Student: The target is an HPr domain-containing protein from Eubacteriales: MITKKMFSTINEIQQIQRLASVCPEPVGIHSEDGSIIIDAKSYIGMYAIDFRRPVCIVTESKEFHEAIRDIGKTITD

The starting antibody Fv, numbered sequentially along each chain, is: VH: QVQLVQSGAEVKKPGASVKVSCKASGYDITLGAMHWVRQAPGQGLEWMGRIIVEYDLIKYAPRLQDRVTMTRDTSTSTVYMELSSLRSEDTAVYYCARQLTPDGLDYWGQGTTVTVSS VL: DVVMTQSPLSLPVTLGQPASISCKSSQSLLHSNGITTLHWFQQRPGQSPRRLIYKVSNRASGVPDRFSGSGSGTDFTLKISRVEAEDVGVYYCMQMKQYPFTFGQGTRLEIK

Folding the sequences together gives this model.
Amino acid sequence: MITKKMFSTINEIQQIQRLASVCPEPVGIHSEDGSIIIDAKSYIGMYAIDFRRPVCIVTESKEFHEAIRDIGKTITD
Amino acid sequence: QVQLVQSGAEVKKPGASVKVSCKASGYDITLGAMHWVRQAPGQGLEWMGRIIVEYDLIKYAPRLQDRVTMTRDTSTSTVYMELSSLRSEDTAVYYCARQLTPDGLDYWGQGTTVTVSS
Amino acid sequence: DVVMTQSPLSLPVTLGQPASISCKSSQSLLHSNGITTLHWFQQRPGQSPRRLIYKVSNRASGVPDRFSGSGSGTDFTLKISRVEAEDVGVYYCMQMKQYPFTFGQGTRLEIK
Repeated sequence: MITKKMFSTINEIQQIQRLASVCPEPVGIHSEDGSIIIDAKSYIGMYAIDFRRPVCIVTESKEFHEAIRDIGKTITD
Repeated sequence: QVQLVQSGAEVKKPGASVKVSCKASGYDITLGAMHWVRQAPGQGLEWMGRIIVEYDLIKYAPRLQDRVTMTRDTSTSTVYMELSSLRSEDTAVYYCARQLTPDGLDYWGQGTTVTVSS
Repeated sequence: DVVMTQSPLSLPVTLGQPASISCKSSQSLLHSNGITTLHWFQQRPGQSPRRLIYKVSNRASGVPDRFSGSGSGTDFTLKISRVEAEDVGVYYCMQMKQYPFTFGQGTRLEIK
């Protein structure tokens, strides 16, 4: 399952990391062009992605996708 | 110093409810999740559920989902577990346990003994 | 539900001797990202459980290096290289891969 997101603040990005840290399923963050893939549970890995552009949240956790519904802006294309 | 302090022992009759509190100090309770785990006398550990405190997101063990309710009060740094329609097999020590990371349950409360007897 | 099976359930050990505890899961605990969420807890007599080993082989803070964990997939082992008197208690494995999270039945370690 994939949700495309645009984040406006560092706090929103920190919310994703904190939520991923208690999610049993893996949570991946993919750059818009797919060239960079990081683990949302890794604080250091979060520096590798340019969050000024949309990103893809990739996880099998339905609960995670529901929880992030109101974190940042969902991009529907 | 991270500390989880639970409410005192309870004696209840079958059919009643019990509400156990877990007060956190030494960290921001809105970080991560709080789990509840119980242990019947002489028995092993049973996971009851968890609450992701910041978002009030709750997952219950299916075996208990009809009788257990987990809530939080962030203003008092406290989470609660309520178990209704008590039976004798609910006699146990009830623990809260913290999860901040994928590395499991790092701090546990002291436990609350709940005795269900007629 | 993922069933966690420990053996032995009772483990008498002579002081200074090694101890080994097995934990087997009914399903693989390996996630697609290569992480295995299998944890070990120690419960000393009259105390709350404490985290001992996390993610198969990582010792929690304050845990002596005589404790080690290993395994993969469905088969896991906790080892104590030289048992000390303070190691008396019950040891539980726990999976945190899928809901509901589940524990093994526990292994009671005693000094004989």

Tutor: Every structure and every verdict on binding here comes from a prediction, not a measurement.

Student: What happens in the first round, with heavy K59Y in CDR-H2?

Tutor: The design is far less likely to bind, by the model, so the start remains the baseline. Lys59 only grazes target Glu63, and the variant cannot be placed reliably. Losing a positive charge near that acid may matter, but so faint a contact hardly explains the drop.

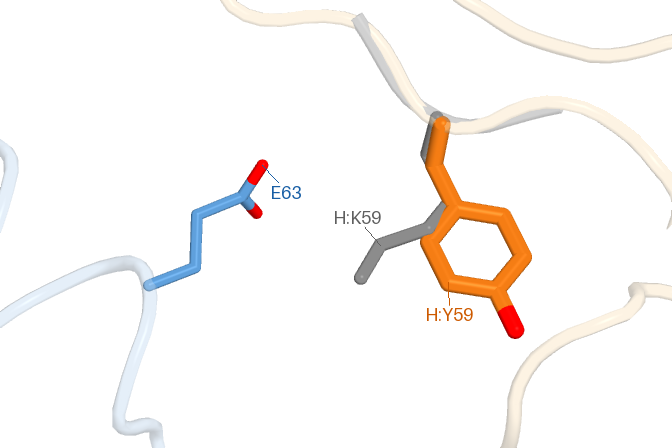
Heavy K59Y laid onto the earlier pose near target Glu63, with the old side chain gray, the new one orange and the target's residues blue. The close-ups each come from a single predicted structure, whose polar contacts are dashed; the text counts only contacts that most of the models share.

Student: What about heavy Y55F in CDR-H2 with heavy P102Q in CDR-H3?

Tutor: Predicted affinity is far higher, and this becomes the baseline. Phe55 gives up tyrosine's hydrogen bond to target Gln15 but rests against Gln15, Leu19 and Ile71. Where Pro102 simply leans on target Ser21 and Lys41, Gln102 hydrogen-bonds to Lys41 and the backbone of Ser21 and Cys23. Glutamine offers donors that proline lacks, which plausibly helps, though neither change is tested alone.

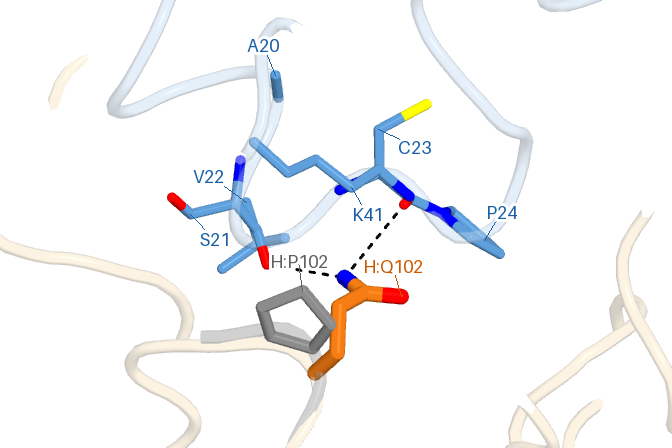
Heavy P102Q beside target Ala20 through Pro24 and Lys41.

Student: How does heavy E54D, in CDR-H2, fare?

Tutor: It is a far poorer predicted binder than the baseline. Glu54 forms a salt bridge with target Arg18, whereas Asp54 merely brushes target Gln15. The charge is the same, so the shorter side chain probably cannot reach the arginine.

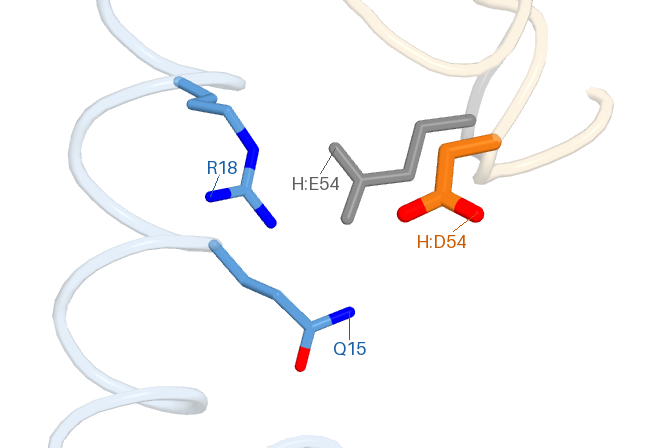
Heavy E54D with target Gln15 and Arg18.

Student: And heavy F55Q with heavy I58K, in the same loop?

Tutor: Predicted affinity is lower, so neither is kept. Phe55's packing against target Gln15, Leu19 and Ile71 dwindles to a faint touch on Leu19, while heavy position 58 skims target Glu63 either way. Heavy Gln102 also loses hydrogen bonds to the backbone of target Ser21 and Cys23. A polar amide may suit this greasy patch poorly, but the changes are not separated.

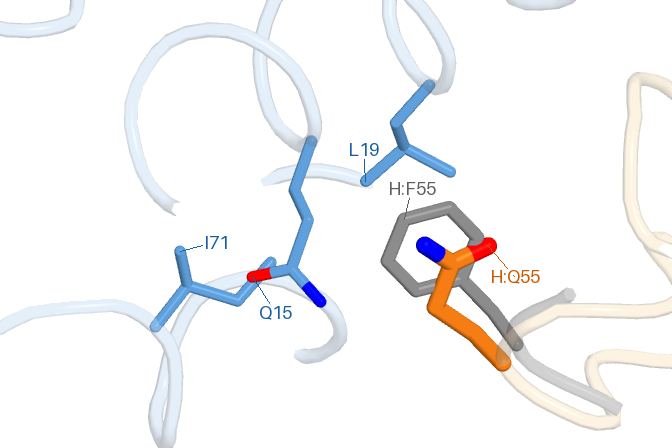
Heavy F55Q with target Gln15, Leu19 and Ile71.

Student: What does light K97Y do in CDR-L3?

Tutor: It gives a better predicted binder and joins the baseline. Both lysine and tyrosine make only marginal contact with target Pro24. Elsewhere, light His31 shifts its packing from target Pro24 to Pro26. These contacts do not clearly explain the gain.

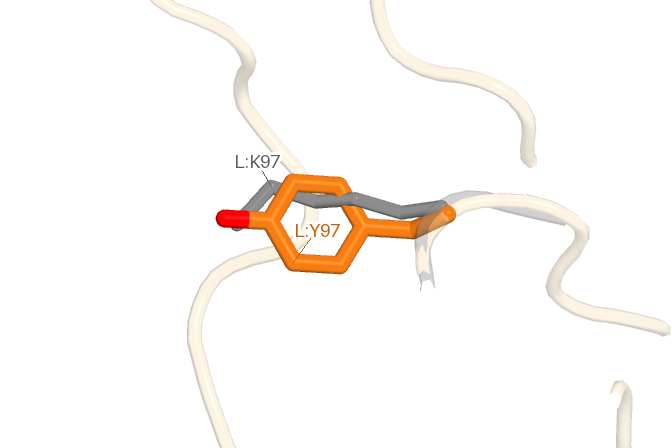
Light K97Y, with no target residue close enough to be drawn.

Student: Suppose heavy M34I, heavy T101N and light N33D come together?

Tutor: By the model, that design is more likely to bind, and all three carry forward. Before and after, heavy position 34 in CDR-H1 has no steady target contact, and heavy 101 in CDR-H3 just grazes target Ser21 and Val22. In CDR-L1, light Asp33 still lies against target Pro26 but puts a like charge near target Asp39.

Heavy Leu100 gains a backbone hydrogen bond to target Ser21, and light His31 regains target Pro24. Meanwhile, heavy Gln102 loses its backbone-to-backbone bond with Ser21 and its hydrogen bond to target Lys41. No single change can take the credit for this mixed rearrangement.

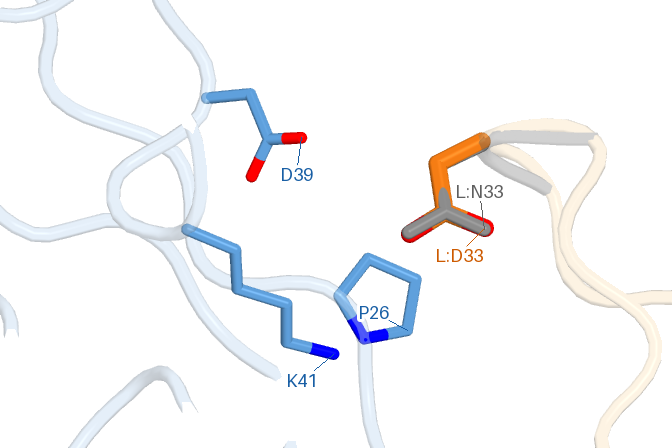
Light N33D with target Pro26, Asp39 and Lys41.

Student: What comes of heavy Q102E?

Tutor: Predicted affinity is about the same, so Gln102 stays. Its hydrogen bonds to the backbone of target Ser21 and Cys23 give way to a backbone-to-backbone bond with Ser21 and a salt bridge with target Lys41. Light Asp33 also ceases to sit close to target Asp39. The gains and losses may cancel.

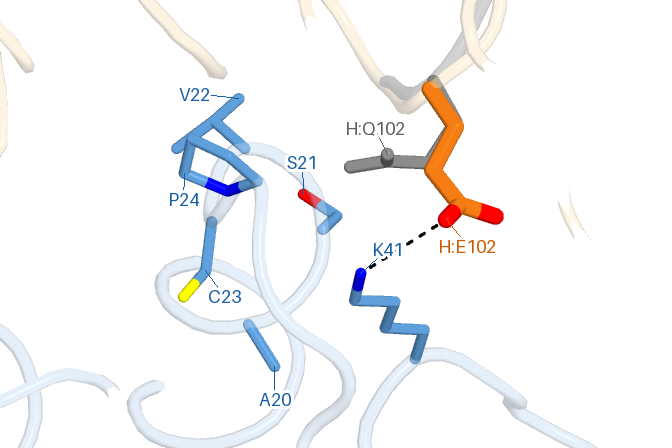
Heavy Q102E beside target Ala20 through Pro24 and Lys41.

Student: And heavy L100V, also in CDR-H3?

Tutor: The model finds it about as likely to bind, and the baseline stands. Leu100's backbone hydrogen bond to target Ser21 is lost, leaving valine in glancing contact with Ser21 and Val22. That bond appears dispensable.

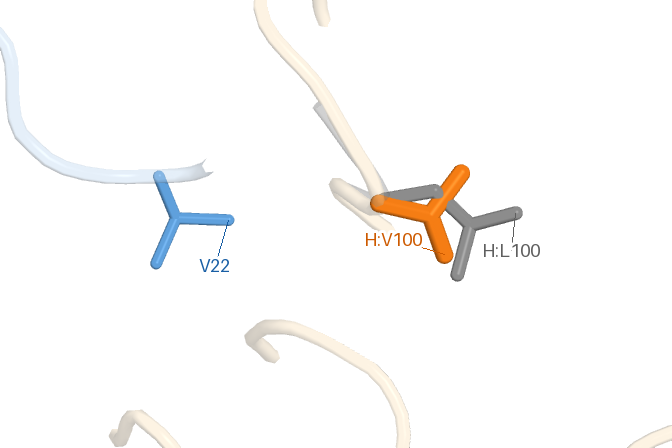
Heavy L100V with target Val22.

Student: How about light Y99E in CDR-L3?

Tutor: It is a comparable predicted binder and is not adopted. Like tyrosine, glutamate sits against target Pro24, although it brings a negative charge near target Glu63. The packing apparently does not require an aromatic ring.

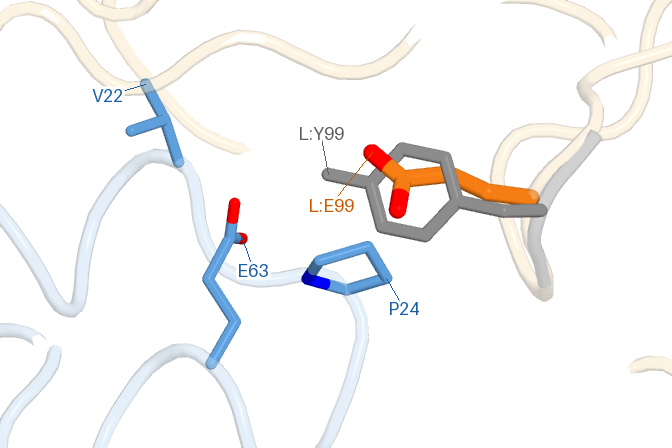
Light Y99E with target Val22, Pro24 and Glu63.

Student: What follows from combining heavy R50G, heavy Q102P and light F101M?

Tutor: Predicted affinity is far lower, and the baseline holds. In that baseline, Arg50 in CDR-H2 forms a salt bridge with target Glu63, Gln102 bonds to the target backbone, and light Phe101 in CDR-L3 presses against target Pro24. The variant has no trustworthy placement, so its contacts are unknown and the blame cannot be divided.

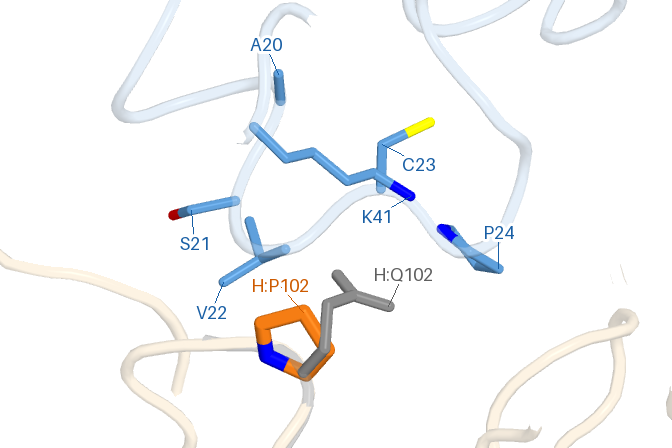
Heavy Q102P laid onto the earlier pose beside target Ala20 through Pro24 and Lys41.

Student: What does light Y99H give?

Tutor: Essentially unchanged predicted affinity, so tyrosine remains. Histidine meets target Pro24, just as tyrosine and glutamate do. This position seems to accept varied chemistry while keeping that contact.

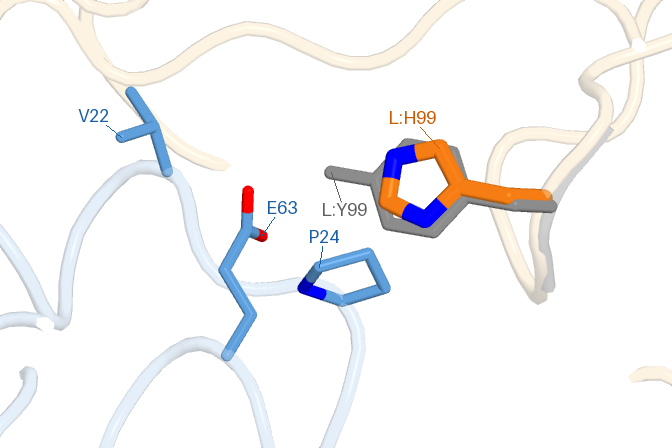
Light Y99H with target Val22, Pro24 and Glu63.

Student: And heavy L31D, in CDR-H1?

Tutor: It is about as likely to bind as the baseline, by the model, and is not kept. Leu31 only skims target Arg18, and aspartate makes no lasting target contact despite its complementary charge. Light Asp33's close approach to target Asp39 disappears too, without evident benefit.

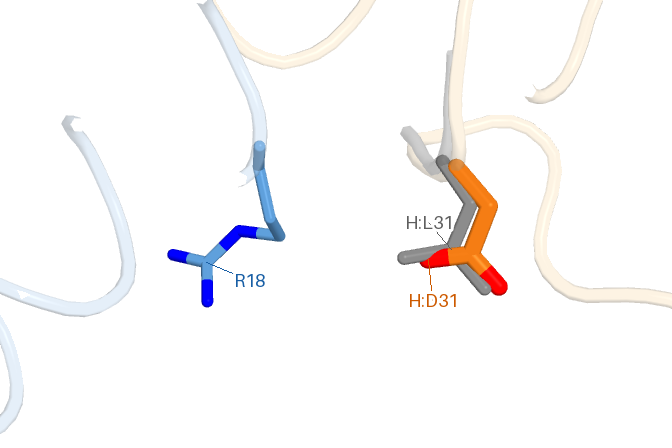
Heavy L31D with target Arg18.

Student: How does the round with heavy R50Y go?

Tutor: The variant is a far poorer predicted binder, so Arg50 stays. Its salt bridge with target Glu63 is lost, and tyrosine finds no steady partner on the target. Heavy Lys59 pairs with Glu63 instead, but apparently cannot stand in for the arginine.

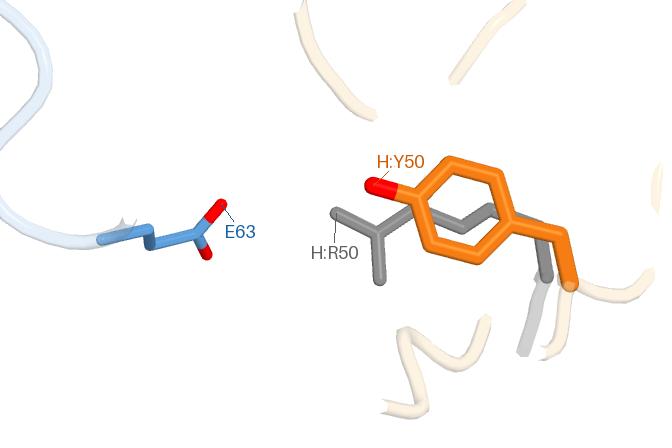
Heavy R50Y with target Glu63.

Student: What if heavy F55Y and heavy Q102P restore the starting residues there?

Tutor: Predicted affinity is lower, and the baseline is retained. Phe55 lies against target Gln15 and Leu19, whereas Tyr55 meets Leu19 and Ile71. Pro102 rests on target Ser21 without glutamine's hydrogen bonds. Heavy Leu57 also loses its packing with target Ala67, and heavy Leu100 its bond to Ser21. This again supports Phe55 and Gln102 as a pair, without isolating either.

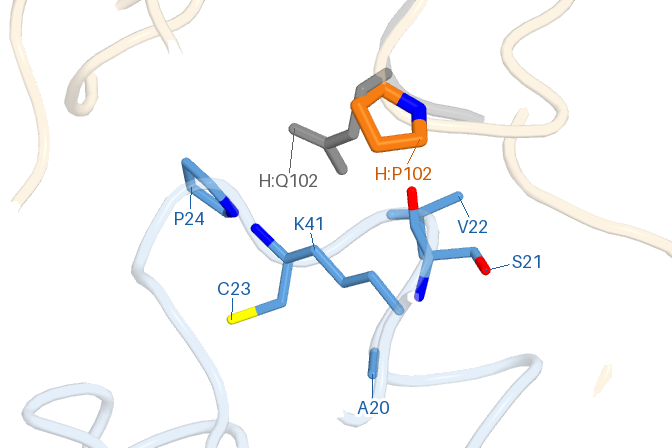
Heavy Q102P beside target Ala20 through Pro24 and Lys41.

Student: What about heavy I52L in CDR-H2 with heavy Q99N in CDR-H3?

Tutor: The model makes that design less likely to bind, so both are dropped. Ile52 nestles against target Leu19 and Val22, but leucine keeps only Val22. Gln99 also lies against Val22, which the shorter asparagine scarcely reaches. Light His31 gains contact with target Glu25, and light Asp33 is no longer near target Asp39. Looser packing on the target helix may outweigh those shifts, though either change could be responsible.

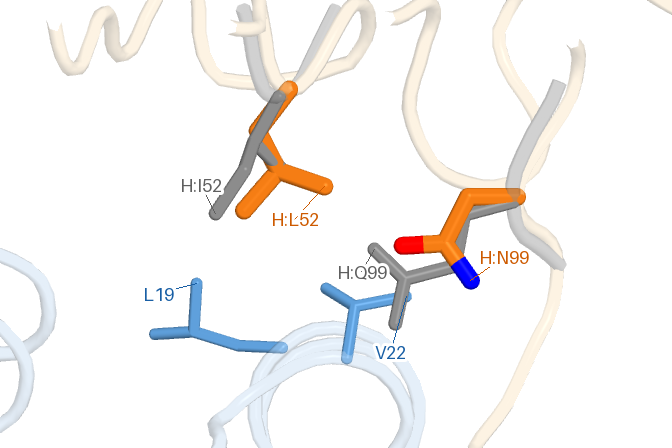
Heavy I52L and heavy Q99N with target Leu19 and Val22.

Student: And heavy T30L with heavy Q102M?

Tutor: The result is a similar predicted binder, and neither is adopted. Heavy position 30, in CDR-H1, has no steady target contact either way. Met102 trades glutamine's contacts for a backbone-to-backbone bond with target Ser21 and packing against Val22 and Pro24. Heavy Leu100's bond to Ser21 goes, as does light Asp33's proximity to target Asp39. Nonpolar contact may compensate for the lost hydrogen bonds.

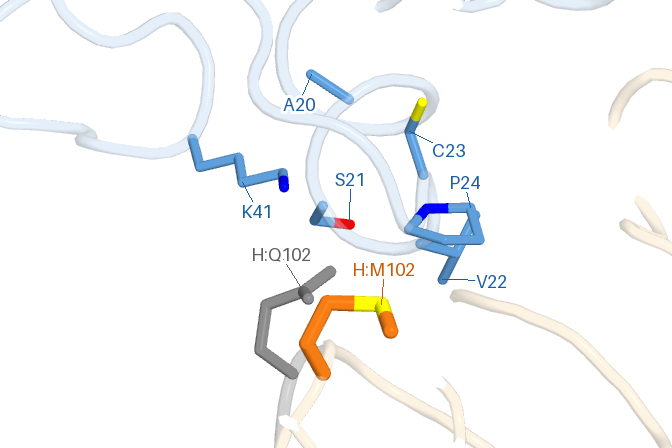
Heavy Q102M beside target Ala20 through Pro24 and Lys41.

Student: Which design is best overall?

Tutor: The baseline carrying heavy M34I, Y55F, T101N and P102Q with light N33D and K97Y. Its predicted affinity is far higher than the start's, and its interface is modelled confidently. Its sequence is: VH: QVQLVQSGAEVKKPGASVKVSCKASGYDITLGAIHWVRQAPGQGLEWMGRIIVEFDLIKYAPRLQDRVTMTRDTSTSTVYMELSSLRSEDTAVYYCARQLNQDGLDYWGQGTTVTVSS VL: DVVMTQSPLSLPVTLGQPASISCKSSQSLLHSDGITTLHWFQQRPGQSPRRLIYKVSNRASGVPDRFSGSGSGTDFTLKISRVEAEDVGVYYCMQMYQYPFTFGQGTRLEIK

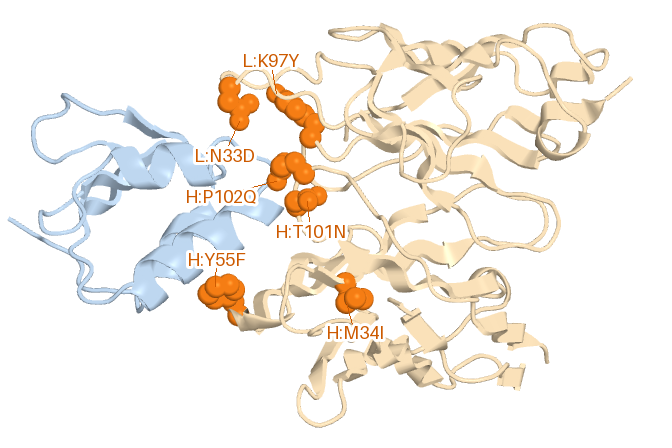
The whole final complex, with the target pale blue, the binder pale orange and side chains that differ from the start as orange spheres.

Student: So what does this target want from a binder?

Tutor: The predictions favor salt bridges from heavy Arg50 to target Glu63 and from heavy Glu54 to target Arg18. They also favor close packing on the target's helices: heavy Ile52 and Phe55 around Leu19, heavy Ile52 and Gln99 against Val22, and heavy Leu57 on Ala67. That evidence is softer, since those changes come in pairs and Leu57 is never varied.

At heavy 102, glutamine, glutamate and methionine all appear acceptable, and each hydrogen-bonds with target Ser21. Light His31, Asp33, Tyr99 and Phe101 cover the target's Pro24 and Pro26 loop, with latitude at light 99, while tyrosine is preferred to lysine at light 97 for unclear reasons.

The predictions argue against replacing heavy Arg50, shortening heavy Glu54 or putting tyrosine at heavy 59. More tentatively, they disfavor glutamine at heavy 55, proline at heavy 102, and even conservative swaps that loosen the fit around target Leu19 and Val22.